# Designing a minibinder against the bacterial DNA-binding protein HU

Target, HU: MSKYTDHDLVKMISSDTGTNEIIVELILKDLFTKIVQLAEEDHKIQFREFGTFFKSSRKIPIRSQRTEKQIYSLGFKTSEVIKKKYRQNQ

Starting binder: SPERERESAETQRIVERRAGKYIALLERAIRILERRAERGEASDADVEALRRARLVRDAVREIRDNPGFRPSIRLRWLDDILDRYGGELREILQ

Predicted starting complex, target first:
Amino acid sequence: MSKYTDHDLVKMISSDTGTNEIIVELILKDLFTKIVQLAEEDHKIQFREFGTFFKSSRKIPIRSQRTEKQIYSLGFKTSEVIKKKYRQNQ
Amino acid sequence: SPERERESAETQRIVERRAGKYIALLERAIRILERRAERGEASDADVEALRRARLVRDAVREIRDNPGFRPSIRLRWLDDILDRYGGELREILQ
């Protein structure tokens, strides 16, 4: 198993496109910043044929207080195109 | 609109001034690292810093010069570059 980092992907995209690595890095940072910001504002961010980012929420009970605590996280849901691919590889 | 054009032109002047200062500092750092390499005194870290300094200089030039980038984006990207790479640059120039 190999781990690829954002730095590795930046180099790959730079090599494939002829675009300066620093410019690729800046574009990717801008992209992820927008995804995080829009999701925090309760928007869904759809990438066709890849998936959708959103703010996920769930409630957990606090037994000693008979109340609930809201937990937020950044969620992701894969597209049906991707899910179909993984089913076919099984 | 005339107001947007004035603001854009002012932002571009700031971009050009900052990019020019950055390029001058990066070229000094590149010269320092090249001299270490010529003397056989460059560490693996120095070699990597040289590669990175050249990439950053070229990126700053492209940010300044590529007509496809809006002045406000150019300025934000120059600030991001300073934040990300300025510490290393300062260490080299010391």

All structures and effects on binding described here came from computation, and none was measured.

## Asparagine in place of Leu55, isoleucine in place of Trp77, glutamate in place of Asp80

Predicted affinity fell sharply with these binder mutations. Trp77, in helix 3, had lain against the target's Ile23, Leu26 and Ile27 and hydrogen-bonded to Asp30, whereas the smaller isoleucine only grazed Leu26. Nearby, Glu80 leaned on target Leu26 but lacked the aspartate's salt bridge to Lys29. Asn55, in helix 2, stayed in contact with target Asn20 and Ile22, so helix 3 seemed the likelier source of the loss. The starting binder remained the working design.

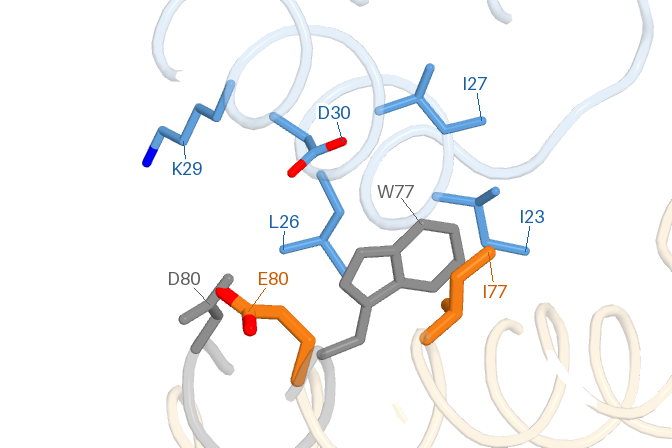
Isoleucine in place of Trp77 and glutamate in place of Asp80 near target Ile23, Leu26, Ile27, Lys29 and Asp30, with old side chains gray, new ones orange and target residues blue. The close-ups each come from a single predicted structure, whose polar contacts are dashed; some don't hold up in repeat predictions, and the text doesn't count them.

## Tryptophan in place of Val56, valine in place of Ile63, leucine in place of Arg76

This variant's predicted binding was much weaker. In helix 2, Trp56 still met target Ile22, but the shorter Val63 scarcely reached Ile23. Uncharged Leu76, in helix 3, could not keep the arginine's salt bridge to target Asp30, and the binder's Trp77 lost its hydrogen bond to the same carboxylate.

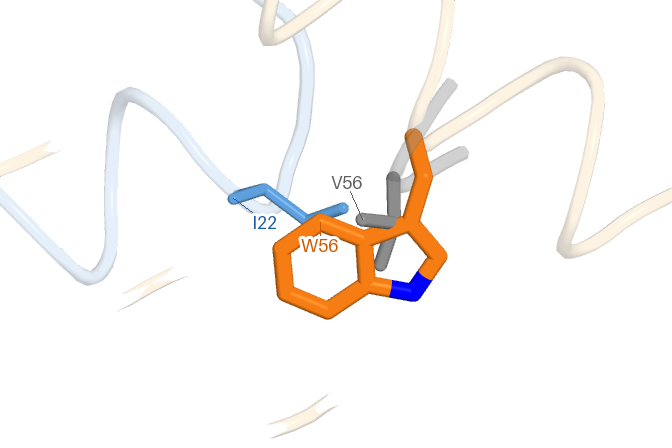
Tryptophan in place of Val56, beside target Ile22.

## Isoleucine in place of Val56, lysine in place of Ala59, leucine in place of Tyr85

Predicted affinity dropped steeply, and the binder could not be placed reliably. Ala59, in helix 2, had nestled against target Ile22 and Ile23, probably a poor site for a long, charged side chain. Leucine also removed the helix 3 hydroxyl that had bonded to target Glu25.

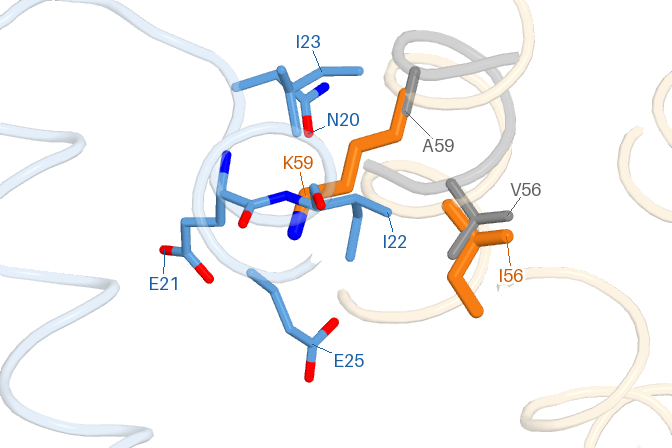
Lysine in place of Ala59 and isoleucine in place of Val56, superimposed on the earlier pose near target Ile22 and Ile23.

## Aspartate in place of Leu55 and of Val56, glutamate in place of Asp80

These mutations were predicted to destabilize the complex greatly. Leu55 and Val56 had covered target Ile22, but the aspartates hardly touched it, as expected of carboxylates facing hydrocarbon. Glu80 kept the salt bridge to target Lys29 this time, which pointed to helix 2 as the problem.

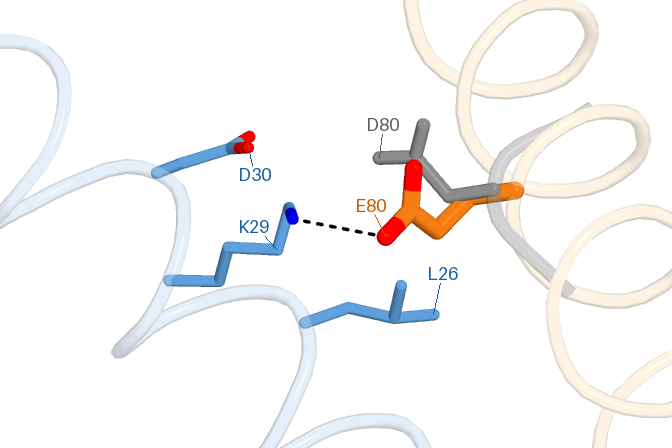
Glutamate in place of Asp80, with target Leu26, Lys29 and Asp30.

## Isoleucine in place of Ala59, serine in place of Glu62, alanine in place of Ile63

Predicted affinity was far lower, and no dependable pose emerged. All three positions faced the target from helix 2, though Glu62 only marginally. Branched Ile59 may have crowded target Ile22 and Ile23, while Ala63 was probably too short to cover Ile23.

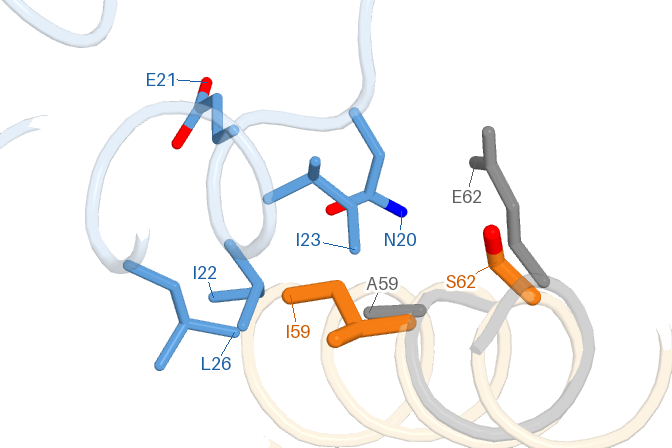
Isoleucine in place of Ala59 and serine in place of Glu62, overlaid on the earlier pose near target Asn20, Ile22 and Ile23.

## Leucine in place of Val56, tyrosine in place of Phe69, tryptophan in place of Asp80

Predicted affinity rose, and this variant became the working design. Asp80 had paired with target Lys29 but sat near the like-charged Asp30. Tryptophan gave up both the attraction and the repulsion, and laid its broad ring against target Leu26, Lys29 and Asp30. Leu56 kept the contact with target Ile22, and Tyr69, in a loop, just brushed Ile23. The added packing at position 80 was a plausible explanation, but no variant isolated it.

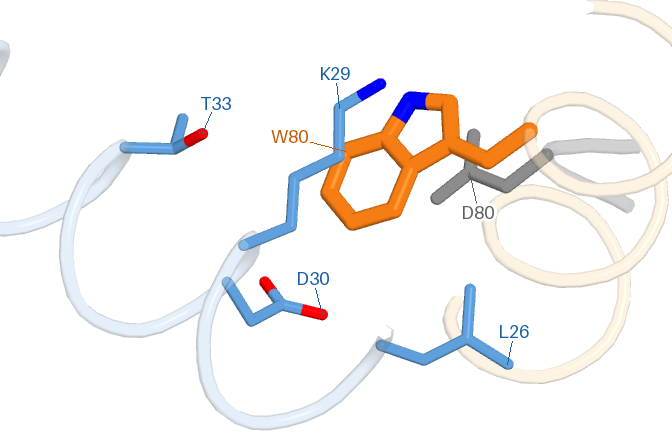
Tryptophan in place of Asp80, with target Leu26, Lys29, Asp30 and Thr33.

## Isoleucine in place of Leu55, valine in place of Glu62, phenylalanine in place of Tyr69

Predicted binding was weaker than for the new working design. Ile55 preserved the leucine's backbone hydrogen bond to target Asn20 and its packing, by now against Glu21. Val62 met target Ile23, as the glutamate had come to do, and Phe69 lost only a glancing contact. These small differences did not clearly explain the decline.

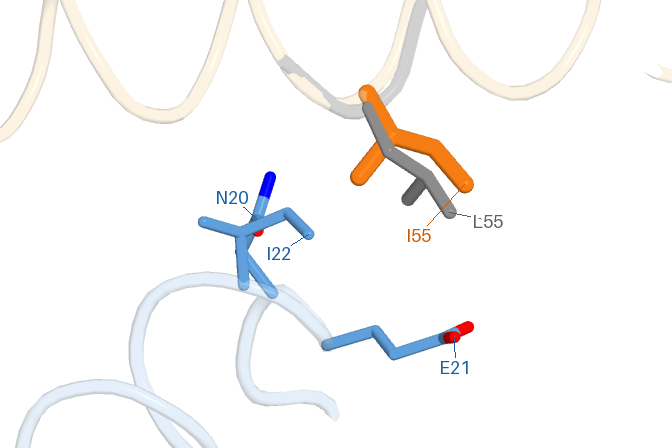
Isoleucine in place of Leu55, beside target Asn20, Glu21 and Ile22.

## Tyrosine in place of Arg51, tyrosine in place of Ala59, phenylalanine in place of Trp80

A large decrease in predicted affinity followed, with the binder's position left uncertain. Arg51, in helix 2, had formed a salt bridge to target Glu21, which tyrosine could not make. Position 59 was again enlarged against target Ile22 and Ile23, and Phe80 offered a smaller ring, so several causes were possible.

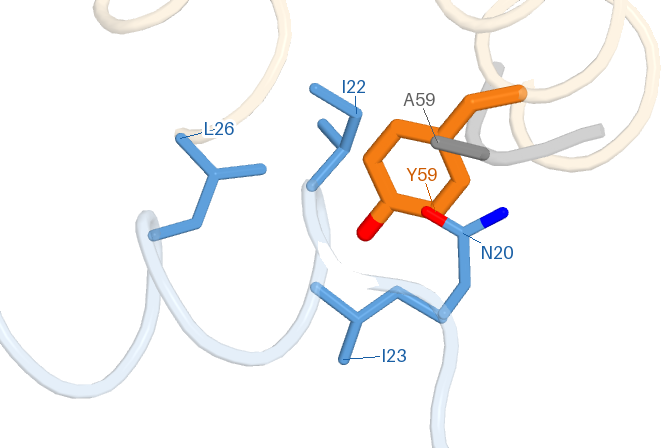
Tyrosine in place of Ala59, with target Asn20, Ile22, Ile23 and Leu26.

## Arginine in place of Ala59, lysine in place of Arg76, valine in place of Arg84

Here predicted binding was far weaker, without a trustworthy pose. Lys76 retained its positive charge, but Val84, in helix 3, could not continue the salt bridge to target Glu25. Every larger residue at position 59 had now accompanied an uncertain pose, suggesting little room there, although other mutations always came along.

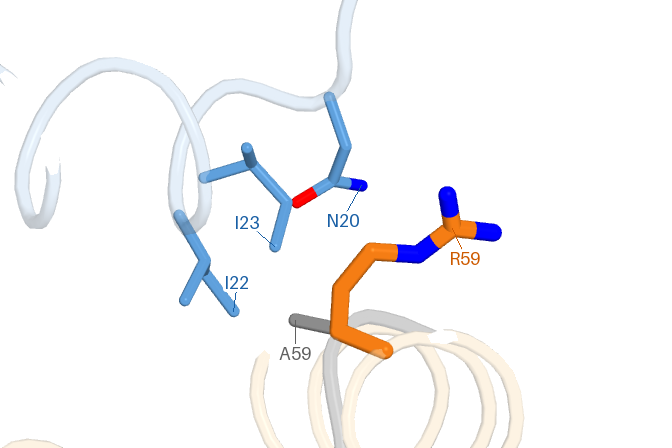
Arginine in place of Ala59, near target Asn20, Ile22 and Ile23.

## Isoleucine in place of Leu56, asparagine in place of Glu62, methionine in place of Arg76

Predicted affinity decreased. Ile56 still rested on target Ile22, while Asn62 largely withdrew from Ile23. Methionine relieved the arginine's proximity to the like-charged target Lys34 but gave up the salt bridge to Asp30, and binder Trp77 again lost its hydrogen bond. The arginine seemed to contribute more than it cost.

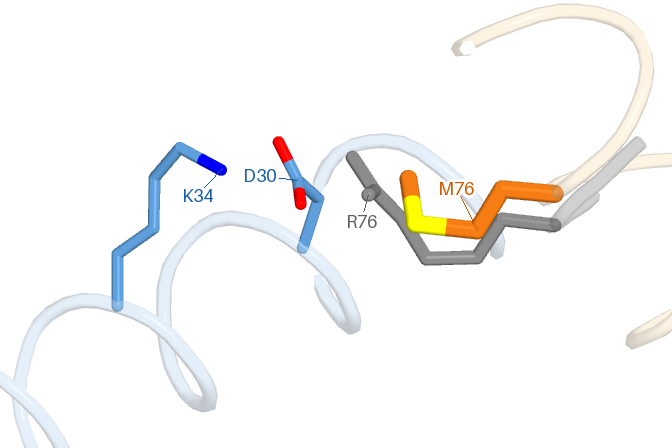
Methionine in place of Arg76, with target Asp30 and Lys34.

## Glutamine in place of Leu55, valine in place of Leu56, phenylalanine in place of Ile63

Predicted affinity fell a long way, which the contacts did not explain. Gln55 added a hydrogen bond to the backbone of target Glu21, Val56 stayed on Ile22, and Phe63 reached beyond Ile23 to Leu26. Extra contacts evidently did not guarantee a better modelled fit.

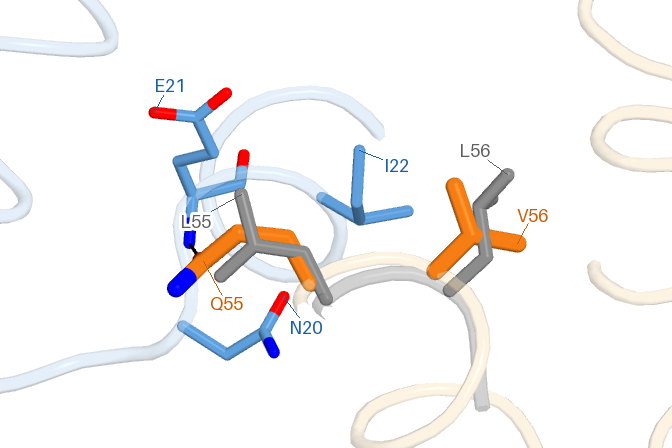
Glutamine in place of Leu55 and valine in place of Leu56, beside target Asn20, Glu21 and Ile22.

## Isoleucine in place of Ser8, isoleucine in place of Trp77, glutamate in place of Trp80

The variant was predicted to destabilize the complex severely. Position 8, in helix 1, stayed clear of the target. The tryptophans had covered much of the target helix from Ile23 to Asp30, and their replacements merely skimmed Leu26. Binder Ile63, Arg76 and Ile81 also lost contacts, suggesting that the rings supported the surrounding interface.

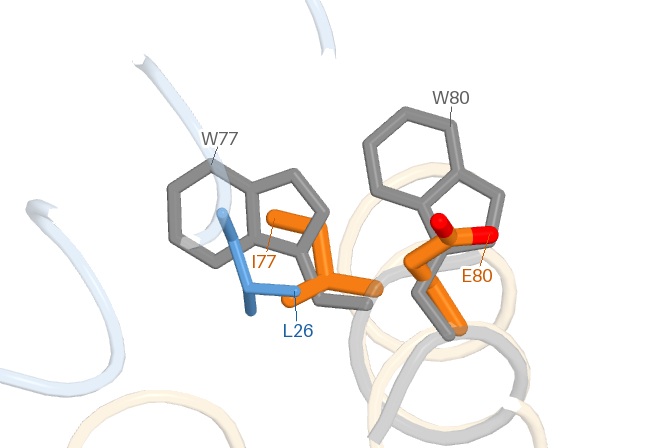
Isoleucine in place of Trp77 and glutamate in place of Trp80 near target Leu26, with the old binder superimposed on the new pose.

## Histidine in place of Arg51, tryptophan in place of Glu62, tyrosine in place of Arg76

Predicted binding weakened considerably. The arginines' salt bridges to target Glu21 and Asp30 disappeared, with His51 out of contact and Tyr76 only brushing Lys29 and Thr33. Trp62 lay against target Ile23, but binder Ala59 and Ile63 no longer did, so the bulky ring may have displaced them.

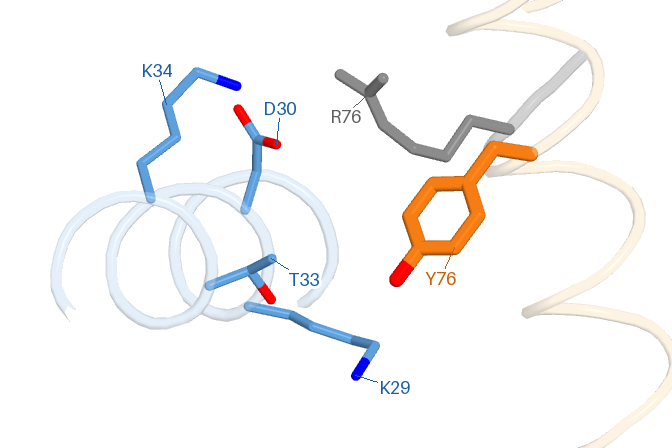
Tyrosine in place of Arg76, with target Lys29, Asp30, Thr33 and Lys34.

## Phenylalanine in place of the binder's Leu26, threonine in place of Ile73, isoleucine in place of Leu82

Predicted affinity increased, making this the working design. Position 26 lay in helix 1 and the others in helix 3, and none touched the target consistently before or after. Direct contacts therefore gave no explanation, though altered packing within the binder may have helped position its helices.

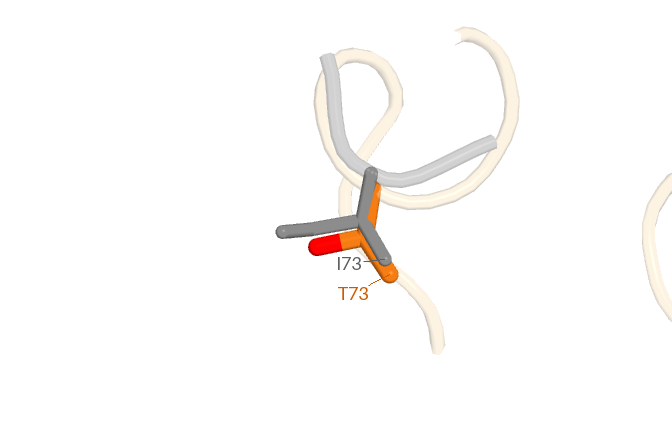
Threonine in place of Ile73, with no target residue close enough to show.

## Lysine in place of Arg36, threonine in place of Ala37, alanine in place of Arg39

Predicted affinity held about level, and the mutations were not kept. These helix 1 positions made no lasting contact with the target in either form.

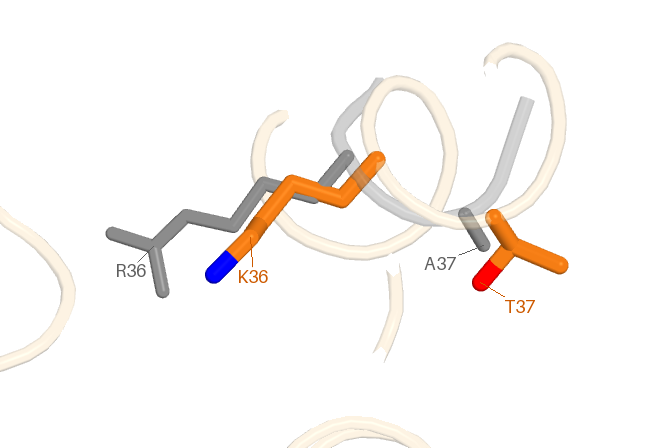
Lysine in place of Arg36 and threonine in place of Ala37, with no target residue nearby.

## Glutamine in place of Asp58, phenylalanine in place of Ile63, asparagine in place of Arg76

Predicted affinity was much lower. Gln58, in helix 2, turned a faint contact with target Asn20 into a hydrogen bond, and Phe63 again spanned Ile23 and Leu26. However, Asn76 lost target Asp30, binder Trp77 let go of Asp30 and Ile23, and Ala59 also left Ile23. Those losses apparently outweighed the additions.

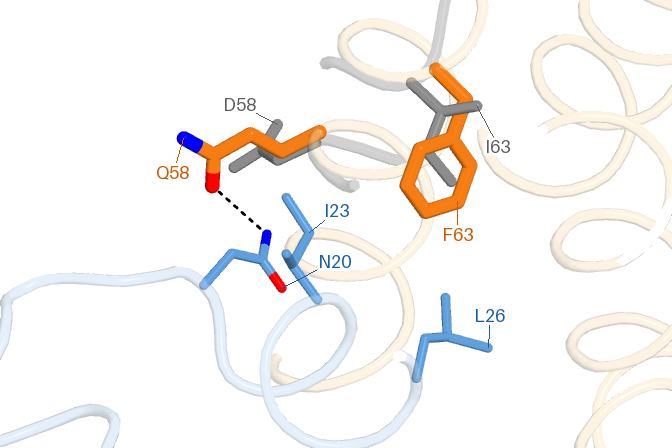
Phenylalanine in place of Ile63 and glutamine in place of Asp58, with target Asn20, Ile23 and Leu26.

## Lysine in place of Arg36, alanine in place of Arg39, arginine in place of Glu41

Predicted binding was essentially unchanged. Like the helix 1 positions, loop residue 41 stayed off the target, probably explaining why reversing its charge mattered little.

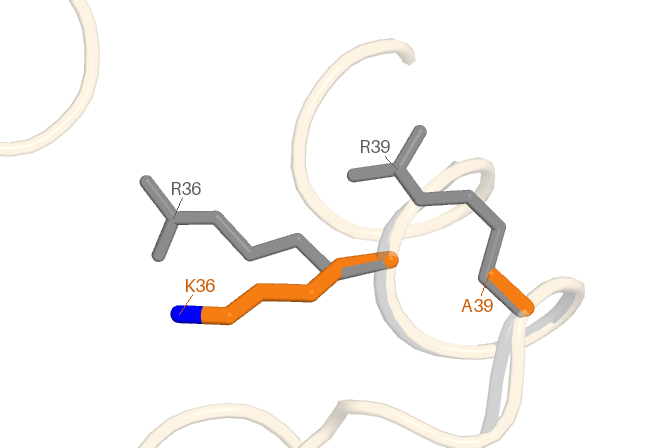
Lysine in place of Arg36 and alanine in place of Arg39, with no target residue in range.

## Proline in place of Ala9, lysine in place of Arg36, arginine in place of Glu41

This combination left predicted affinity about the same, and the working design stood. Proline often disrupts helices, but appeared tolerated early in helix 1, and none of these positions engaged the target.

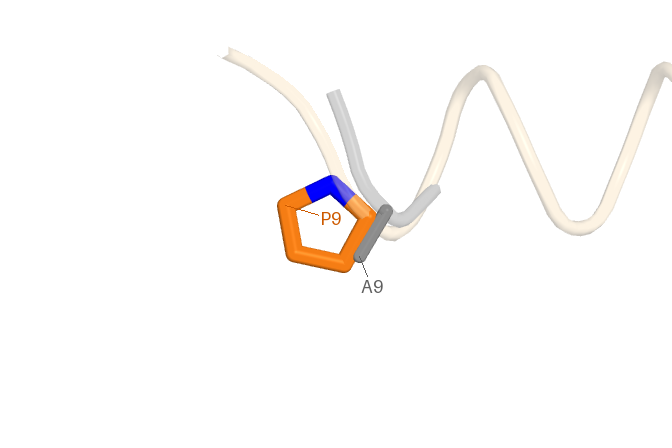
Proline in place of Ala9, with no target residue close by.

## Glutamate in place of Arg51, lysine in place of Ile81, lysine in place of Tyr85

Predicted affinity fell markedly. Glu51 lost the pairing with target Glu21, now a like charge. In helix 3, Ile81 and Tyr85 had both covered target Ile22, and neither lysine did. Lys81 formed a salt bridge to target Glu25, but binder Arg84 lost its own and the tyrosine's hydrogen bond vanished, so the new pairing seemed poor compensation.

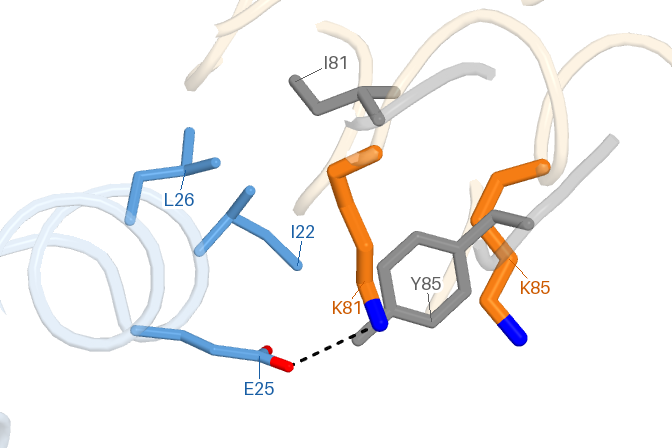
Lysine in place of both Ile81 and Tyr85, near target Ile22, Glu25 and Leu26.

## The final design and what the predictions favor

The best design carried Leu56, Tyr69 and Trp80 together with the later Phe26, Thr73 and Ile82. Its interface was modelled with confidence, and its predicted affinity was higher than the starting binder's.

Final binder: SPERERESAETQRIVERRAGKYIALFERAIRILERRAERGEASDADVEALRRARLLRDAVREIRDNPGYRPSTRLRWLDWIIDRYGGELREILQ

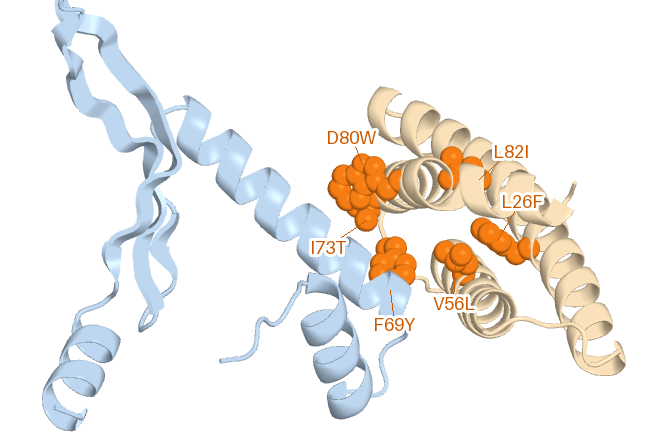
The final complex, with the target pale blue, the binder pale orange and side chains that differ from the start as orange spheres.

Since mutations came in groups, the preferences at single positions remain inferences. The predictions favored covering the target's Ile22, Ile23, Leu26 and Ile27 with nonpolar side chains from binder helices 2 and 3: leucine at 56, a small alanine at 59, isoleucine at 63 and 81, and broad tryptophan rings at 77 and 80. Binder Leu55 and Glu62 lined the edge of this patch.

Around it, the predictions favored arginines at binder positions 51, 76 and 84, paired with target Glu21, Asp30 and Glu25 respectively. Binder Trp77 and Tyr85 combined packing with hydrogen bonds to target Asp30 and Glu25, and Arg84 also bonded to target His7 in the final model.

They argued against enlarging Ala59, shrinking the tryptophans, swapping the nonpolar residues over target Ile22 for charged ones, or removing the arginines' positive charge. The changes tried at binder positions 9, 36, 37, 39 and 41 made little predicted difference.